This site on a CHAP domain-containing protein from Sinomicrobium poses a mixed chemical problem. A binder has to cover exposed aromatic, proline and aliphatic surface while accommodating nearby lysines and arginines and satisfying backbone groups that would otherwise bond to water.

Target: MATRMYLPGWLYLLVLGYGHLAFANDVSTLRRVYTAEVGVKEATGHNDGKRVAEYLRYTGLGEGYEWCAAFVSFCFNKAGYAQPRTPWSPALLPDRKVIRRNKKGGEAQKTPRAGDVFGLYNTSLGRIAHAGFIDRWTGNWAYTVEGNVNNAVVRKRRPVRTLTVIARWTDD

Starting antibody Fv: VH: EVQLVQSGAEVKKPGSSVKVSCKASGYTFTDYYMHWVRQAPGQGLEWIGEIDPDDGDTKYNQKFKDRATLTVDKSTSTAYMELSSLRSEDTAVYYCARGEGIYYSNVLGVWGQGTLVTVSS VL: DIQMTQSPSSVSASVGDRVTITCKASQSNIAPVAWYQQKPGKSPKLLIYKYSDLQSGVPSRFSDSGSGTDFTLTISSLQPEDFATYFCQQNHQRVLTFGGGTKVEIK

All structures and binding effects here are computed, and none is measured. Binder residues carry a VH or VL prefix, and unprefixed residues belong to the target. Numbering is sequential along each chain. Each step is compared with the parent, meaning the best design so far.

## Step 1: VL Asp53Asn

The predicted interaction between the target and the VL Asp53Asn variant suffers. In the parent, this CDR-L2 aspartate forms a salt bridge with Arg96. Asparagine keeps the size but drops the charge, which probably explains the loss, although the variant cannot be placed reliably on the target.

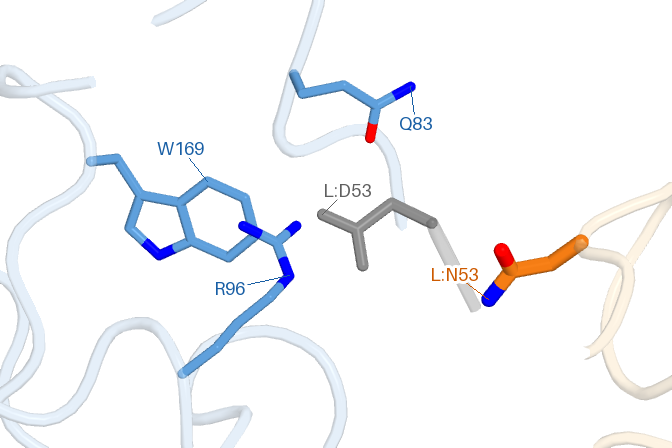
VL Asp53Asn laid onto the parent's pose, with the old side chain gray, the new one orange, and target Gln83, Arg96 and Trp169 blue. Dashes in these pictures mark polar contacts in a single prediction; only those that persist from model to model count as bonds in the text.

## Step 2: VH Tyr103Asn + VL Ala31Val

With VH Tyr103Asn + VL Ala31Val, predicted binding comes out weaker than for the parent. The CDR-H3 tyrosine lies against Ile128, Thr164 and Val165, and the CDR-L1 alanine against Trp88. No trustworthy pose emerges. Asparagine may be too small and polar for its patch, or valine may crowd Trp88.

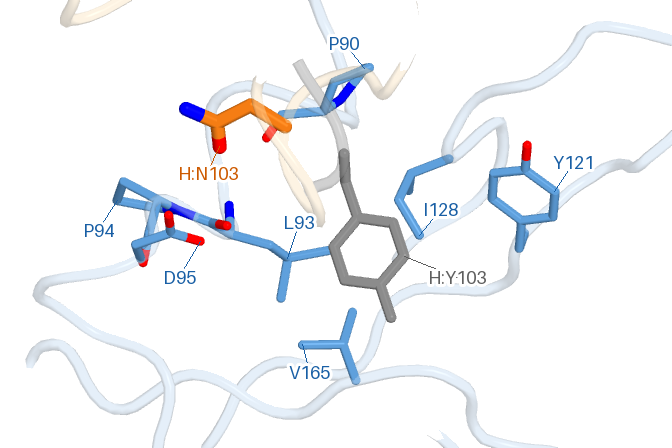
VH Tyr103Asn among target residues including Tyr121, Ile128 and Val165.

## Step 3: VH Tyr33Trp + VH Gly99Ala

The way I read the prediction, VH Tyr33Trp + VH Gly99Ala is a large gain for binding, and it becomes the parent. The CDR-H1 tyrosine hydrogen-bonds to Tyr121, whereas the tryptophan only grazes Tyr121 and Lys104. Neither glycine nor alanine at VH 99 holds a target contact.

Elsewhere, VH Tyr103 gains a hydrogen bond to Arg101, VH Ser105 pairs its backbone with that of Gly126, and VL Asp53 meets Pro94, while VL Ala31 leaves Trp88. The larger ring, the less flexible alanine or both may seat CDR-H3 better, but their effects cannot be separated.

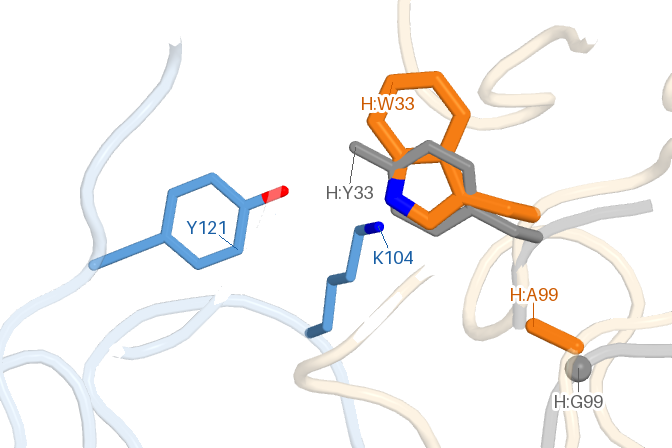
VH Tyr33Trp + VH Gly99Ala with target Lys104 and Tyr121.

## Step 4: VH Ile102Val + VL Asn91Asp

The modelled interaction suffers badly with VH Ile102Val + VL Asn91Asp. Isoleucine rests against Asp95 and Lys104, while the shorter valine just brushes Asp95 and Arg101. VH Asp31 also loses its hydrogen bond to the Gly105 backbone. VL 91 has no steady target contact either way, but its new charge could disturb the neighbouring loops, so either replacement may be responsible.

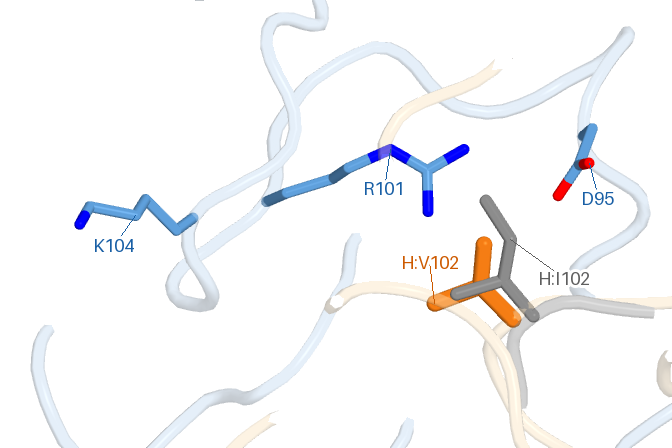
VH Ile102Val with target Asp95, Arg101 and Lys104.

## Step 5: VH Asp54Ser

With VH Asp54Ser, computed binding comes out stronger, and the replacement is carried forward. The CDR-H2 aspartate sits against Lys104 without a salt bridge, and serine hardly reaches it. Reduced contact does not itself explain a gain. Possibly a second acid so near VH Asp52 costs more in repulsion and lost hydration than it returns.

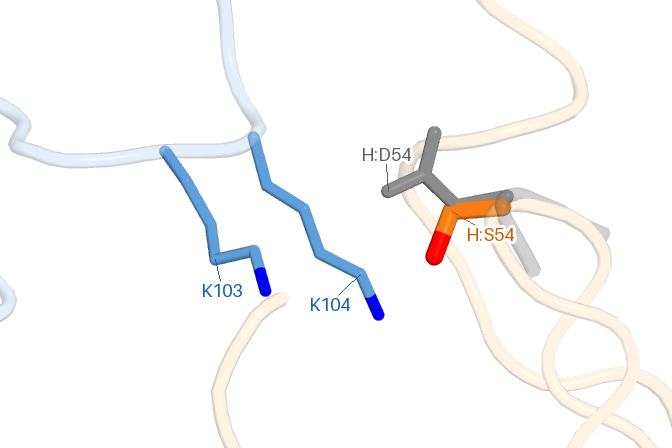
VH Asp54Ser with target Lys103 and Lys104.

## Step 6: VH Asp31Tyr + VH Tyr104Ile

I read VH Asp31Tyr + VH Tyr104Ile as a predicted loss for binding. The new tyrosine stays against Lys104 but lacks the aspartate's bond to the Gly105 backbone. Isoleucine keeps the old ring's contacts with Trp88 and Pro90 and adds Pro94.

VH Ile102 shifts from Lys104 to Asp95, and VH Tyr32 gains a hydrogen bond to Asp95. Meanwhile, the parent's hydrogen bonds from VH Trp33 to Tyr121 and from VL Arg94 to the Thr123 backbone disappear. These losses plausibly outweigh the additions.

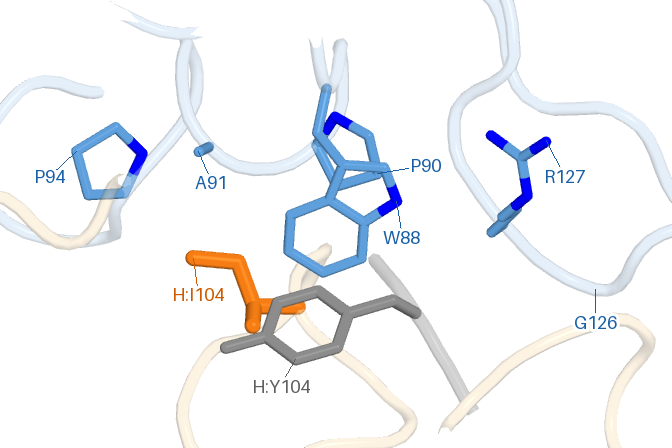
VH Tyr104Ile among target residues including Trp88, Pro90 and Pro94.

## Step 7: VH Tyr103Glu + VL Ile30Leu

The interaction with the VH Tyr103Glu + VL Ile30Leu variant is predicted to suffer greatly. The tyrosine bonds to Arg101, pairs backbones with Ile128, and covers Ile128, Thr164 and Val165. The isoleucine fits against Leu61, Tyr65 and Pro87. Without a dependable pose, I can only suggest that glutamate suits the largely nonpolar patch poorly, despite the nearby arginine. Leucine's different branching may also matter.

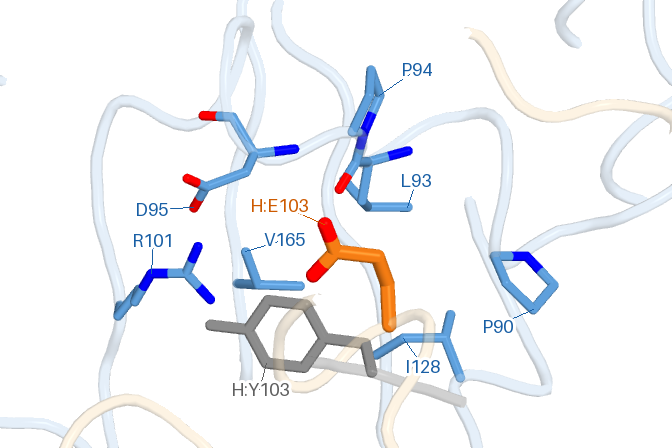
VH Tyr103Glu among target residues including Arg101, Ile128 and Val165.

## Step 8: VH Glu100Asp

With VH Glu100Asp, predicted binding comes out far weaker than for the parent. The glutamate has no lasting target contact and the variant's placement is uncertain, so contacts offer no explanation. Pulling the carboxylate closer to the backbone might alter the shape of CDR-H3.

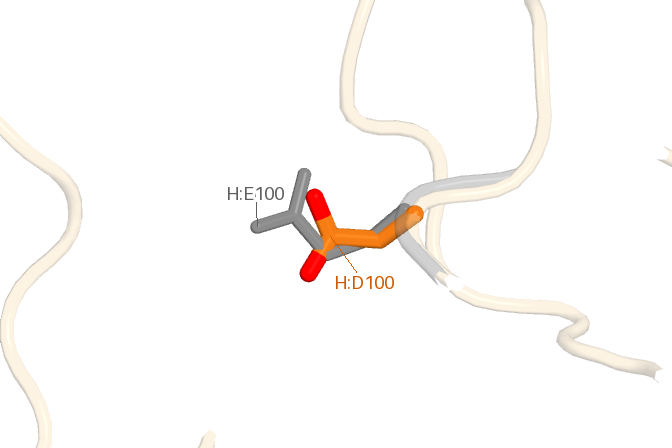
VH Glu100Asp laid onto the parent's pose, with no target residue close enough to draw.

## Step 9: VH Thr30Tyr

As I see it, VH Thr30Tyr is a large loss for modelled binding. Threonine skims Lys104, while tyrosine finds no steady partner, and VH Trp33 loses its hydrogen bond to Tyr121. The extra bulk may displace CDR-H1.

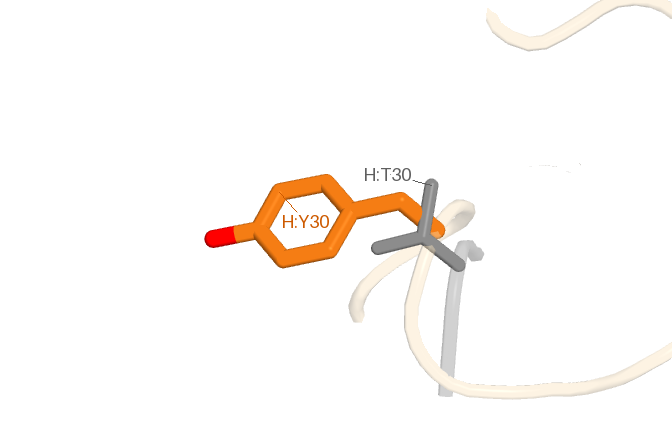
VH Thr30Tyr, with no target residue within drawing range.

## Step 10: VL Pro32Ala + VL Tyr51Asp

The computed interaction suffers heavily with VL Pro32Ala + VL Tyr51Asp. Both parent residues press against Trp88, and the tyrosine also covers Pro87. The variant yields no reliable pose. Losing proline's rigidity and putting a charge where a ring meets nonpolar surface are both plausible causes.

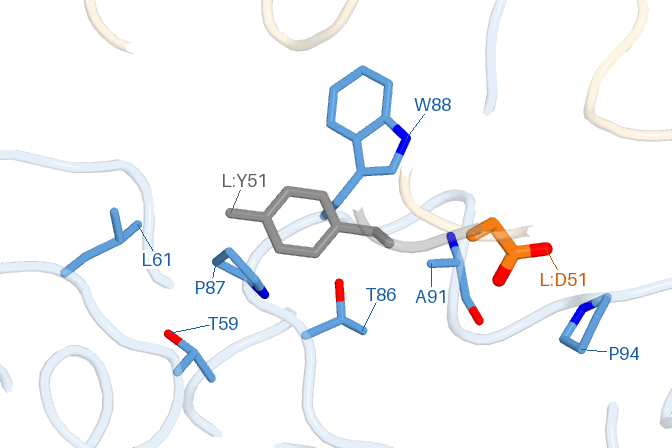
VL Tyr51Asp among target residues including Thr86, Pro87 and Trp88.

## Step 11: VH Asn106Val

With VH Asn106Val, binding is expected to be much weaker. Asparagine lightly touches Trp88, and valine makes similarly faint contact with Leu125 and Gly126. That hardly accounts for the drop. A branched, nonpolar side chain may fit this part of CDR-H3 poorly.

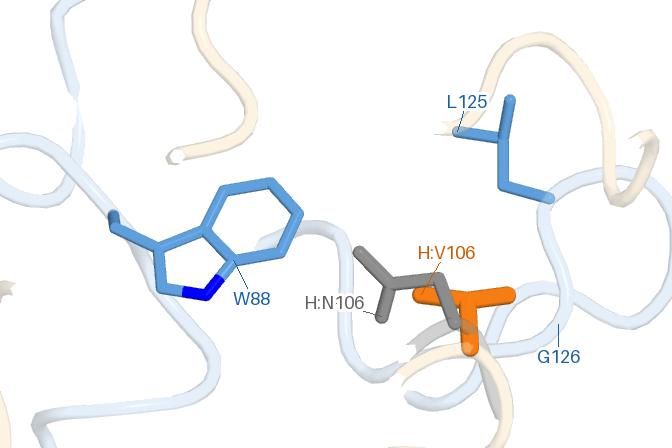
VH Asn106Val with target Trp88, Leu125 and Gly126.

## Step 12: VH Thr30Trp

I take VH Thr30Trp as a loss for predicted binding. Like threonine, tryptophan only brushes Lys104, so the contacts leave the result unexplained. Together with step 9, it suggests that a large ring here brings a cost without useful packing.

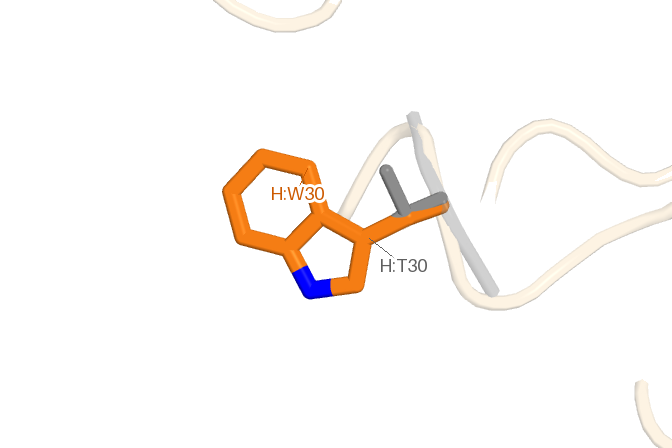
VH Thr30Trp, with no target residue near enough to show.

## Step 13: VL Tyr51Phe

The predicted interaction between the target and the VL Tyr51Phe variant suffers sharply. Phenylalanine keeps Pro87 but loses Trp88, and the salt bridge from VL Asp53 to Arg96 breaks. New contacts from VL Tyr49 to Trp88 and VH Tyr32 to Asp95 apparently fail to compensate. Since only a hydroxyl is removed, I infer that it helps position CDR-L2.

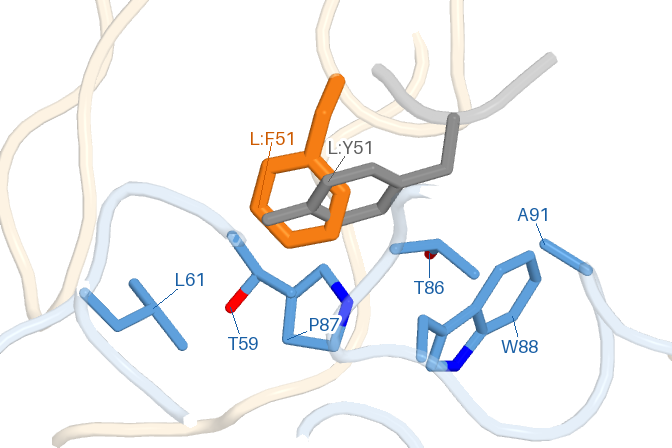
VL Tyr51Phe among target residues including Pro87, Trp88 and Ala91.

## Step 14: VL Ile30Asn

With VL Ile30Asn, modelled binding comes out far weaker. Isoleucine spans Leu61, Tyr65 and Pro87, whereas asparagine retains only Tyr65. VL Arg94 loses its bond to the Thr123 backbone, although VL Tyr49 and VH Tyr32 gain the same contacts as in step 13. A polar amide is probably a poor cover for this hydrophobic patch.

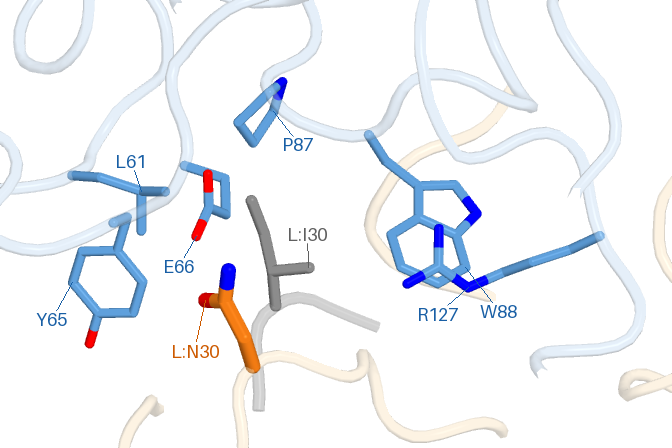
VL Ile30Asn among target residues including Leu61, Tyr65 and Pro87.

## Step 15: VH Ser105Asp

To my eye, VH Ser105Asp is a major predicted loss. Serine hydrogen-bonds to the Gly126 backbone through both its hydroxyl and its own backbone. Aspartate merely rests there and bonds to Tyr121 instead. VL Ala31 regains Trp88, but VH Tyr103 loses its bond to Arg101. A carboxylate cannot replace a hydroxyl as a donor, which likely unsettles the loop.

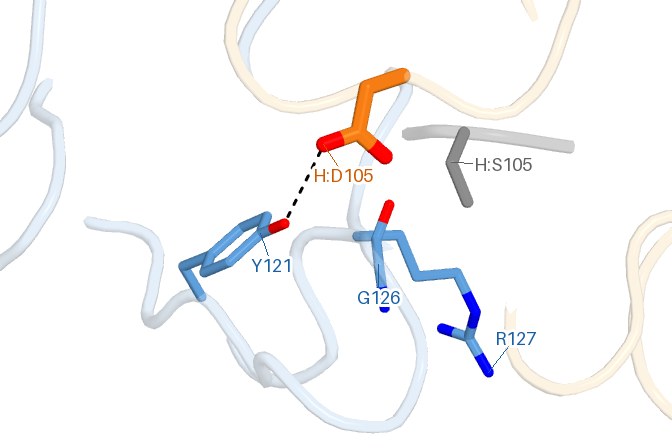
VH Ser105Asp with target Tyr121, Gly126 and Arg127.

## What this target wants

The best design carries VH Tyr33Trp + VH Asp54Ser + VH Gly99Ala. It is predicted to bind far better than the start, with moderate confidence in the modelled interface.

Final Fv: VH: EVQLVQSGAEVKKPGSSVKVSCKASGYTFTDYWMHWVRQAPGQGLEWIGEIDPSDGDTKYNQKFKDRATLTVDKSTSTAYMELSSLRSEDTAVYYCARAEGIYYSNVLGVWGQGTLVTVSS VL: DIQMTQSPSSVSASVGDRVTITCKASQSNIAPVAWYQQKPGKSPKLLIYKYSDLQSGVPSRFSDSGSGTDFTLTISSLQPEDFATYFCQQNHQRVLTFGGGTKVEIK

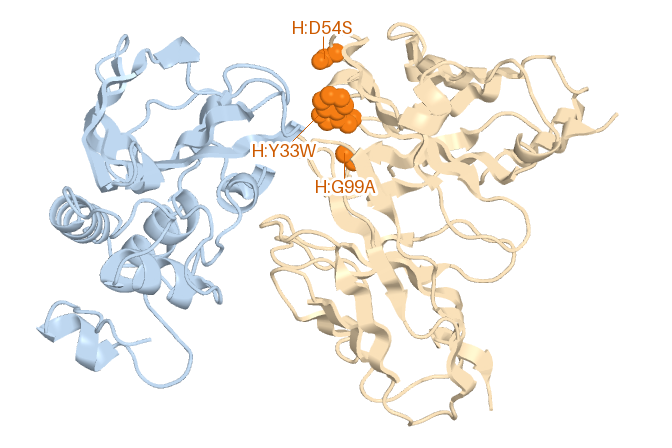
The whole complex, with the target pale blue, the binder pale orange and side chains that differ from the start as orange spheres.

In VH, the predictions favor serine at 105 for the Gly126 backbone and tyrosine at 103 for Arg101 and the Ile128 patch, though the latter is only tested in paired replacements. They also favor VH Trp33 together with VH Ala99. Around Lys104, the preferred arrangement is a salt bridge from VH Asp52 with a small neutral residue at VH 54.

In VL, they favor hydrophobic isoleucine at 30 against Leu61, Tyr65 and Pro87, tyrosine with its hydroxyl at 51 against Pro87 and Trp88, and an acid at 53 facing Arg96.

They argue against large rings at VH 30 and against adding acids to CDR-H3 simply because basic target residues lie nearby. They also favor keeping VH Glu100 and VH Asn106, where modest replacements are costly despite little direct contact with the target.